# Substitutions in a minibinder against a Bacteroides uniformis oxidoreductase

The target is an SDR family NAD(P)-dependent oxidoreductase from Bacteroides uniformis, possibly a single domain of it. Its site combines an exposed strand edge with nonpolar helical surfaces on either side.

Target sequence: MNNAGILNTDGLLRLKMEDAHRVMQVNYFAPLQITQGIVKLMLRSKSASIINVASIAALKPTVGNTVYGASKAALISMTTCWAKELASAKIRVNAVAPGYLDTDMSTSVDSKVMGQLVNDTSLKRLGTVEEVAKVVSFLASDDSSYIDGEVIKITGGYRI

Starting binder, 64 residues: DIEEPLALSFKRLFSIPAVRIKTPEGDTILIVPKDDDDDDDDVIIYIFLFDKDGRLKSRKRRRV

The predicted pose of the binder on its target:
Amino acid sequence: MNNAGILNTDGLLRLKMEDAHRVMQVNYFAPLQITQGIVKLMLRSKSASIINVASIAALKPTVGNTVYGASKAALISMTTCWAKELASAKIRVNAVAPGYLDTDMSTSVDSKVMGQLVNDTSLKRLGTVEEVAKVVSFLASDDSSYIDGEVIKITGGYRI
Amino acid sequence: DIEEPLALSFKRLFSIPAVRIKTPEGDTILIVPKDDDDDDDDVIIYIFLFDKDGRLKSRKRRRV
Repeated sequence: MNNAGILNTDGLLRLKMEDAHRVMQVNYFAPLQITQGIVKLMLRSKSASIINVASIAALKPTVGNTVYGASKAALISMTTCWAKELASAKIRVNAVAPGYLDTDMSTSVDSKVMGQLVNDTSLKRLGTVEEVAKVVSFLASDDSSYIDGEVIKITGGYRI
Repeated sequence: DIEEPLALSFKRLFSIPAVRIKTPEGDTILIVPKDDDDDDDDVIIYIFLFDKDGRLKSRKRRRV
């Protein structure tokens, strides 16, 4: 990520405060506001499950991820806090922390960068959006009824 | 199935939770974020309503 020619664009010294505010608004304040409103509706429900989407960047940020990594770490903190507060209302709260996924990268990513990302995983491949979606679906379902306040890493064994 | 609505780019914006609510009537409400693009402050969510038999009753798209 940081070696793909974006090294000094997103670093601390080049970080623009308006970009930092935008990231926090989208990744932190909007989710907080939306969840607060949705929870009010859930208090009349039979049961509910909330799944926050964090990132491996919350756990092992790299160069250029000052604000992004912090915003995703904040989601992990909110997950634990809400899980404790909402348990009596039968609302479970968990998070997923995806690693590197095979999205639009397979068509435009330099082969050396791709090789490094793949080599850093135990499974020796990137994950798929479908693999993340299946975990989120499981956490949303009653099959995960005893899972609460957890952060599930979906990384192919990526070395942190 | 909620797996397809979760097909989003995870590098920039996946902070809006996925939420499943089971109503007393047995319906399911599924709220899923969409990473729409480079919109400045706007976040798009989908709100799906499924009946107790799993049939989709409605789908709403909302900008937040």

The binder's first strand pairs with the target strand running through S49 and I51, while its helix lies against target A133, V136 and S137. All structures and binding effects here are computed estimates that await experimental confirmation. Each mutant is made from, and compared with, the best design so far, called the parent.

## I16->N

If I16->N is made, the binder is predicted to bind worse. In the parent, this loop isoleucine packs against target A30, P31 and I34. The mutant has no reliable pose, but a polar amide plausibly suits that nonpolar patch poorly.

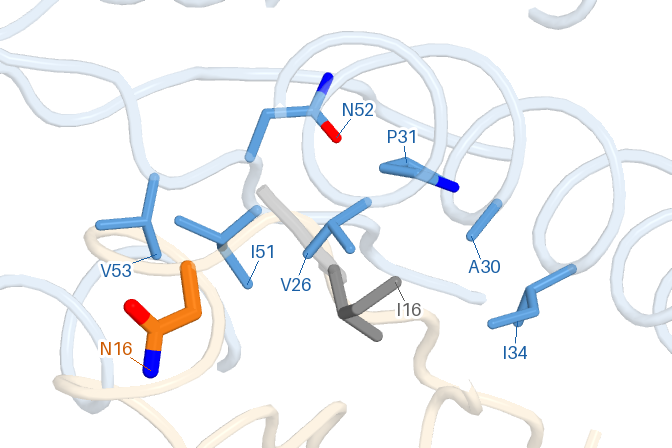
I16->N, overlaid on the parent's pose near target A30, P31 and I34, with the old side chain gray, the new one orange and target residues blue. In every panel, a dashed line is a polar contact in that particular model; the text goes by what most predictions agree on, which may be fewer bonds.

## E3->I

With E3->I, the binder is expected to bind much as before. The helical glutamate rests against target S137. The mutant cannot be placed confidently, so the isoleucine's contacts are unknown, and E3 stays.

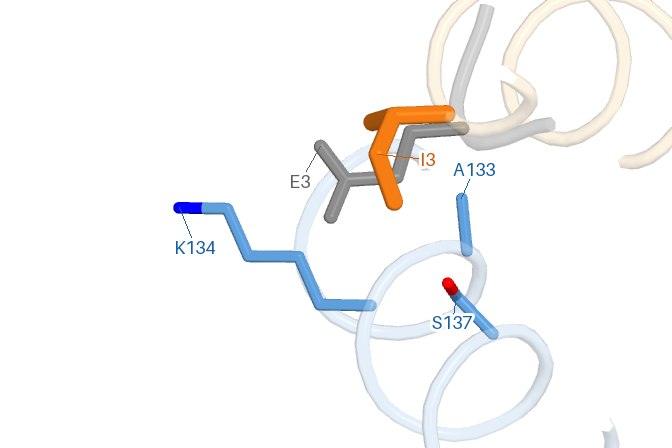
E3->I beside target A133, K134 and S137.

## D40->P

The D40->P mutant performs better than the parent in prediction and replaces it. The loop aspartate only grazes target R22 and V26, and proline makes no lasting contact. Proline may stiffen this acidic loop, but the contacts do not explain the gain.

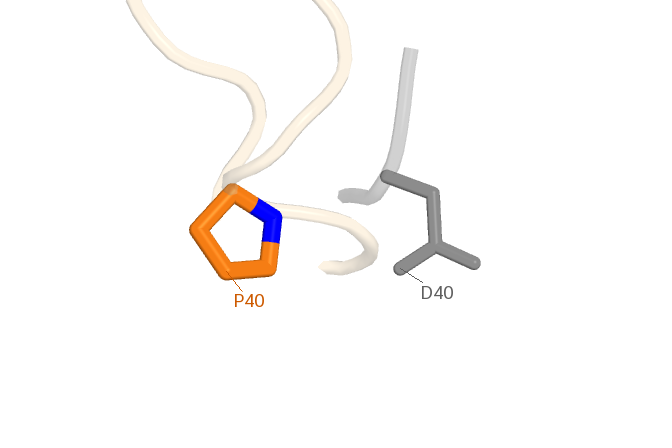
D40->P, with the old binder overlaid on the new pose and no target residue close enough to draw.

## I16->N with P40 in place

Consider I16->N on the new parent: predicted affinity is sharply lowered. The isoleucine again covers target A30, P31 and I34, and the mutant again lacks a dependable pose. Lost hydrophobic packing remains the likely cause.

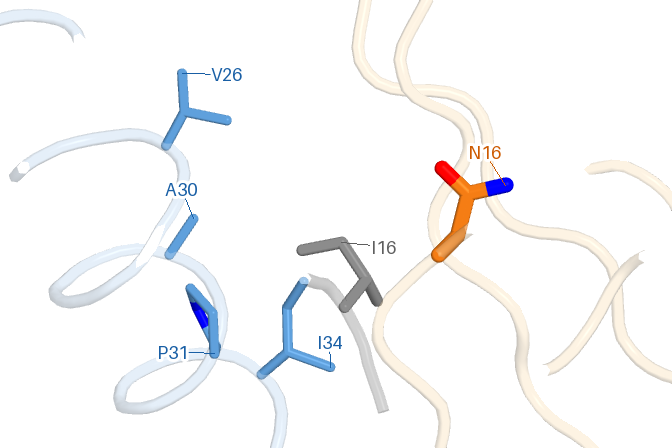
I16->N, overlaid on the parent's pose near target V26, A30, P31 and I34.

## S15->Q

S15->Q is a large loss for predicted binding. The loop serine hydrogen-bonds to target N27 and K72. Glutamine may fail to reproduce that geometry, though without a trustworthy pose the cause is uncertain.

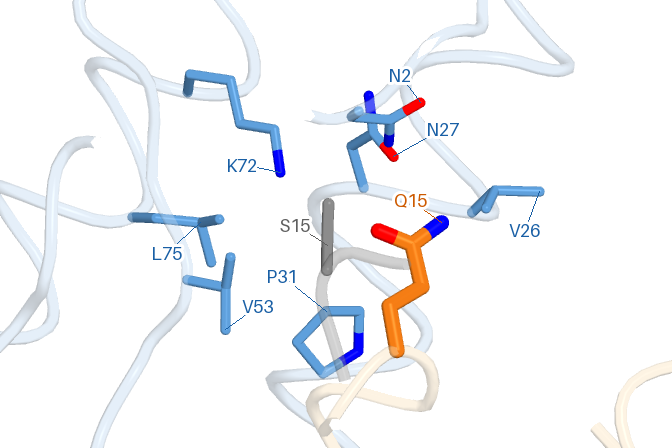
S15->Q, overlaid on the parent's pose near target N27, V53 and K72.

## K11->R, P17->M and A18->V

If K11->R, P17->M and A18->V are made together, the binder is predicted to bind far better, and all three are carried forward. In the first strand, M17 keeps proline's contact with target P31 and also reaches I34. V18 retains the backbone pairing with target I51 and adds packing on V136. Helix position 11 remains peripheral.

Binder I16 gains backbone pairing with target V53, and binder I21 and P33 pick up target L41 and I34, respectively. Binder S15 lets go of target N27, and binder L6 leaves target A133. Replacing proline frees a backbone NH and valine favors strands, so a longer, better-packed pairing is a plausible explanation, though no substitution is tested alone.

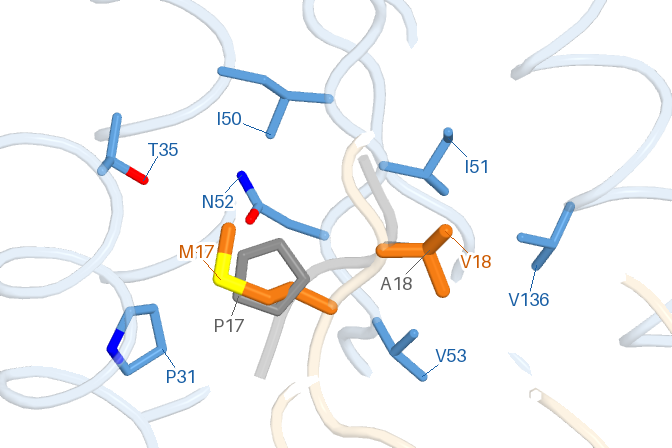
P17->M and A18->V among target P31, I51, V53 and V136.

## V18->M

With V18->M, predicted binding is essentially unchanged, so valine stays. Methionine preserves both the pairing with target I51 and the packing on V136, suggesting that either nonpolar side chain serves. The binder's helix trades contacts at target V129 and S137 for ones at S141, with no net benefit.

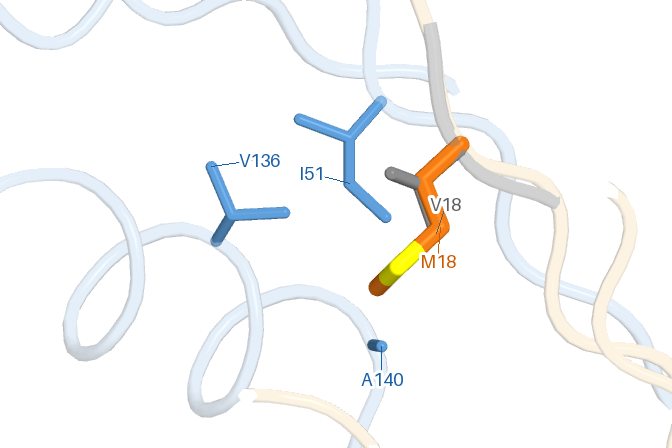
V18->M beside target I51, V136 and A140.

## I29->E

The I29->E mutant performs worse than the parent in prediction. This second-strand isoleucine only brushes target L41, and glutamate makes no persistent contact. Binder I21 also loses target L41, and binder F10 loses target V129, so I29 may help hold other contact residues in position.

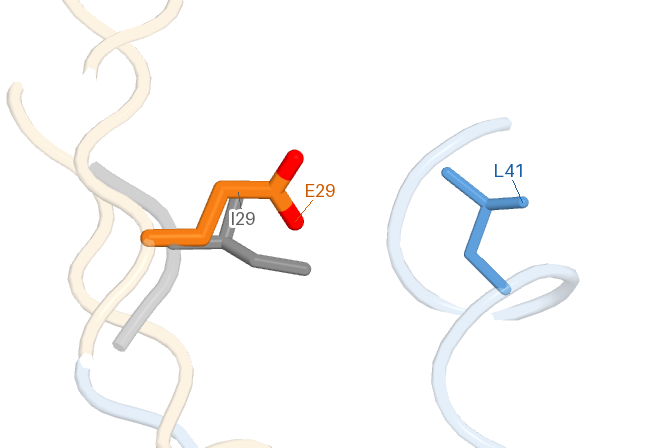
I29->E near target L41.

## I16->F, M17->F and T23->M

Consider I16->F, M17->F and T23->M together: computed affinity is lowered. Both phenylalanines keep their predecessors' contacts, and F16 adds target A30. M23 packs on target L41 and S45, whereas threonine merely skims K46. Binder P33, however, loses target I34. The rings may crowd this surface, but the loss cannot be assigned to one substitution.

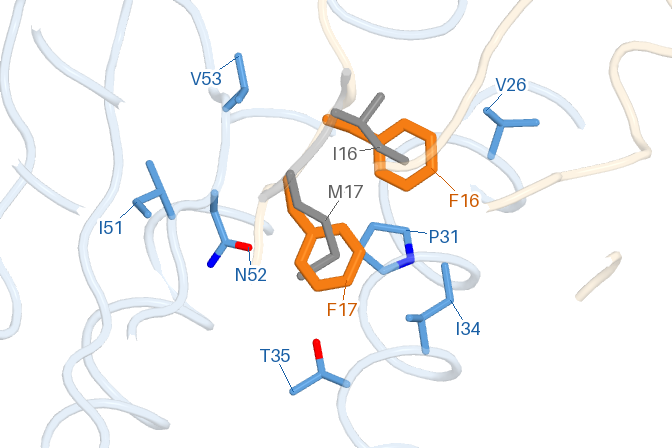
I16->F and M17->F near target V26, P31, I34 and V53.

## S15->E and K22->D

S15->E with K22->D is a gain for predicted binding, and this mutant becomes the parent. By now S15 only grazes target V53. E15 also approaches target K72, a complementary charge, though contact is slight.

D22 keeps the backbone pairing with target K46 and S47 and adds a hydrogen bond to S47. Yet it replaces lysine's salt bridge to target D142 with a like-charge approach, and binder R20 loses its hydrogen bond to the target's A140 backbone. These mixed changes do not clearly explain the gain.

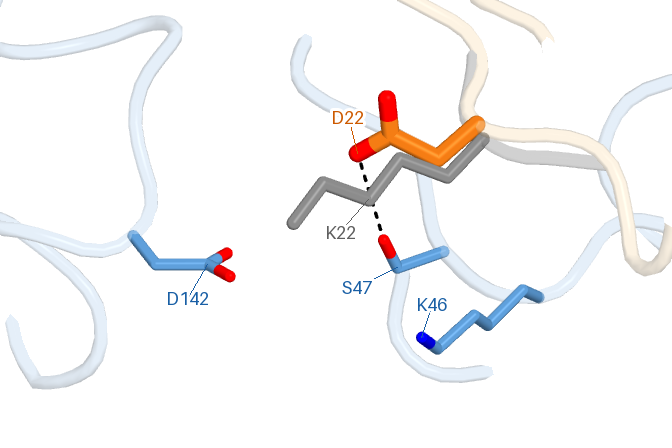
K22->D beside target K46, S47 and D142.

## M17->A, I21->F and P24->D

If M17->A, I21->F and P24->D are made, the binder is expected to bind far worse. In the parent, M17 covers target P31 and I34, I21 packs on target L41 and M42, and P24 lies at the interface's margin. No reliable pose emerges. Alanine may leave a gap and phenylalanine may be too bulky, but their effects cannot be separated.

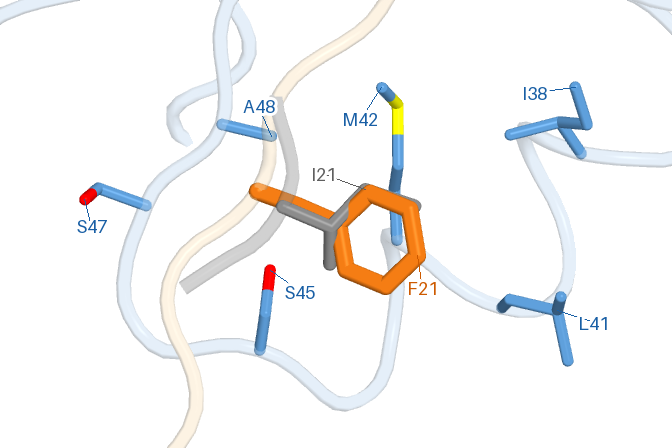
I21->F near target I38, L41 and M42.

## R11->H, E15->L and R20->T

With R11->H, E15->L and R20->T, the binder may well bind less avidly, according to the prediction. H11 packs on target V129, which arginine only skims, and hydrogen-bonds to E130. T20 keeps the pairing with target S49 and the packing on A140, adding a hydrogen bond to the A140 backbone. L15 remains marginal and no longer approaches target K72. Losing that charge complement could matter, but the added contacts leave the decline largely unexplained.

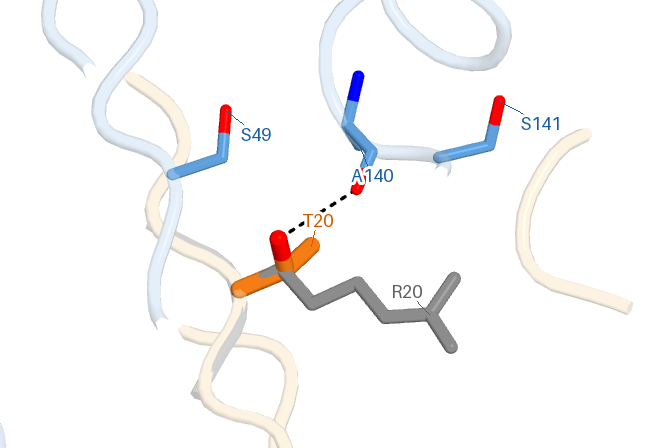
R20->T beside target S49, A140 and S141.

## F14->E

The F14->E mutant performs on par with the parent in prediction and is not kept. Neither side chain at this loop position touches the target consistently, which probably explains the tolerance, although binder I16 loses contact with target V26.

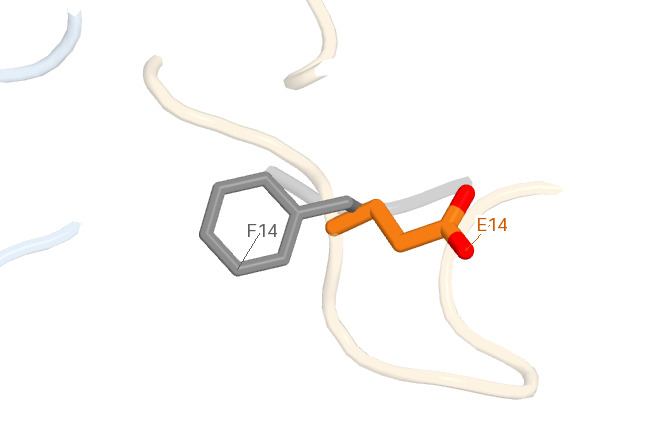
F14->E, with no target residue close enough to draw.

## F10->M, I16->N and D22->L

Consider F10->M, I16->N and D22->L together: modelled affinity is lowered. M10 keeps target A133 but exchanges V136 for V129 and V132. N16 retains its contact with target P31 and pairing with V53, and trades packing on V26 for hydrogen bonds to that residue's backbone and to K72. L22 stays paired and packs on target K46 but gives up the side-chain hydrogen bond to S47. N16 is a suspect given its earlier showing, though any of the three could contribute.

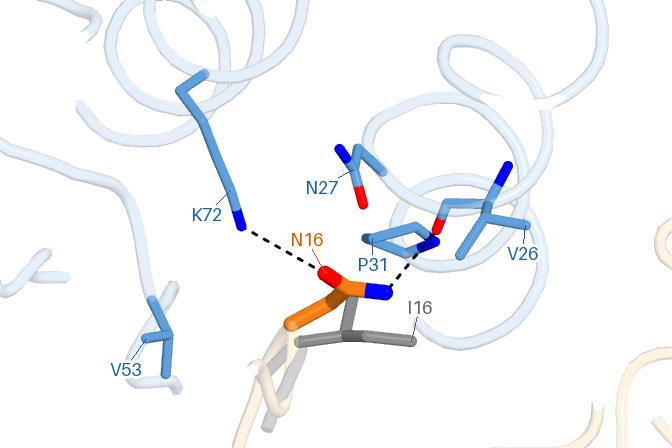
I16->N among target V26, P31, V53 and K72.

## I16->N and P33->I

I16->N with P33->I is neutral for predicted binding, and the parent stands. N16 stays paired with target V53 and hydrogen-bonds to K72, but no longer packs on V26 or P31. In the second strand, I33 contacts target I34 as proline does. Binder M17 shifts from target I34 to I50, and binder V64 also leaves I34.

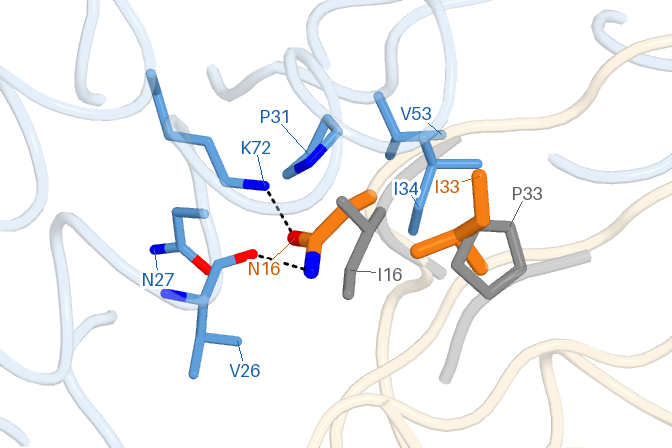
I16->N and P33->I near target V26, P31, I34 and K72.

## I16->N alone

If I16->N alone is made on this parent, predicted binding is worse. Asparagine keeps the target P31 and V53 contacts and hydrogen-bonds to K72 and the V26 backbone, but these bonds apparently do not repay the lost nonpolar packing on V26. The comparison suggests that P33->I offsets this cost in the preceding mutant.

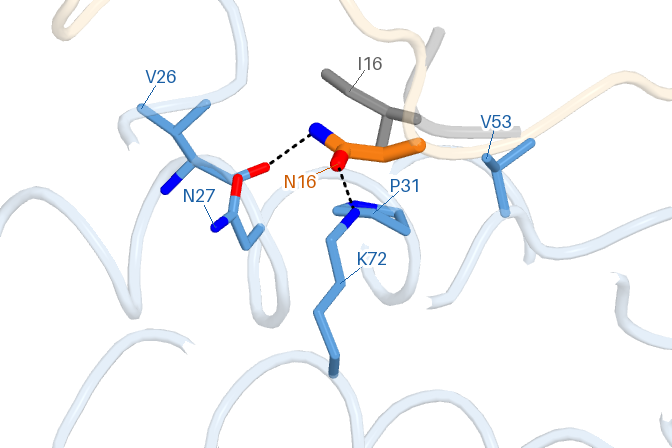
I16->N beside target V26, P31, V53 and K72.

## P24->A

With P24->A, the binder is expected to bind just as before, and proline stays. It only brushes target R44, S45 and K46, and alanine only K46, so little seems to depend on this loop side chain. Binder M17 loses target I34 without evident cost.

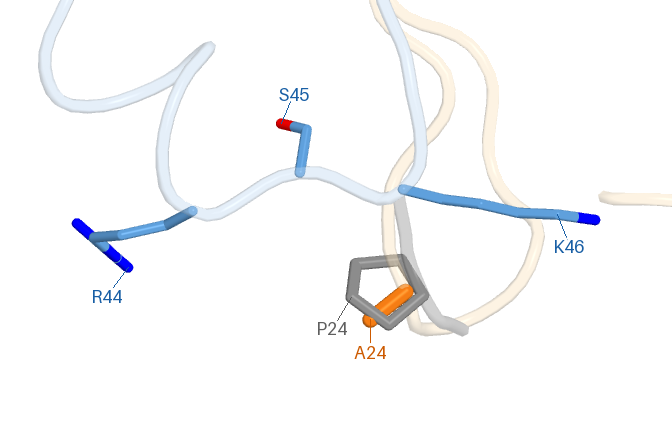
P24->A near target R44, S45 and K46.

## The final design and what the target wants

The best design carries K11->R, S15->E, P17->M, A18->V, K22->D and D40->P. It has a confidently modelled interface and is predicted to bind far better than the starting binder.

Final sequence: DIEEPLALSFRRLFEIMVVRIDTPEGDTILIVPKDDDDDPDDVIIYIFLFDKDGRLKSRKRRRV

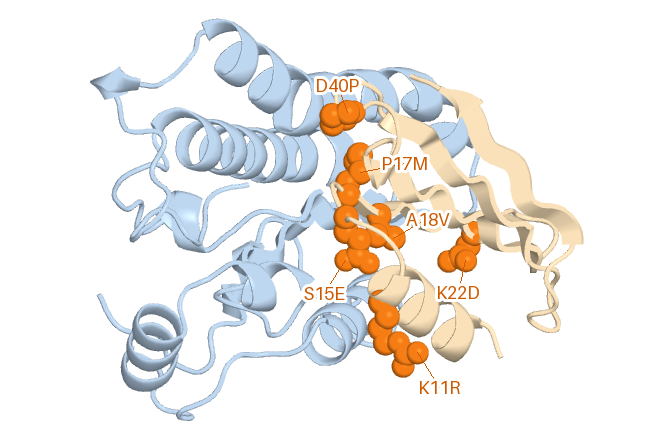
The whole final complex, with the target pale blue, the binder pale orange and side chains that differ from the start as orange spheres.

The predictions favor a binder whose residues 16 to 22 pair with the target's backbone from V53 to K46, with nonpolar side chains covering the flanking helices. They favor isoleucine at binder position 16 against target V26 and P31, methionine at 17 against P31 and I34, and valine or methionine at 18 against V136. Binder V19 and I21 extend this aliphatic surface over target I38, I50, L41 and M42.

Around that strand, binder F10 covers target A133 and V136, binder I31, P33, V43, I45 and V64 pack along the target helix from V26 to I38, and binder D41 forms a salt bridge with target R22. Proline is favored at binder position 40, as are E15 and D22 as a pair, while positions 3, 14 and 24 tolerate the changes tried.

The predictions disfavor asparagine alone at binder position 16, glutamine at 15 and glutamate at 29. Aromatic rings at 16, 17 and 21, and alanine at 17, also warrant caution, although they appear only in combinations.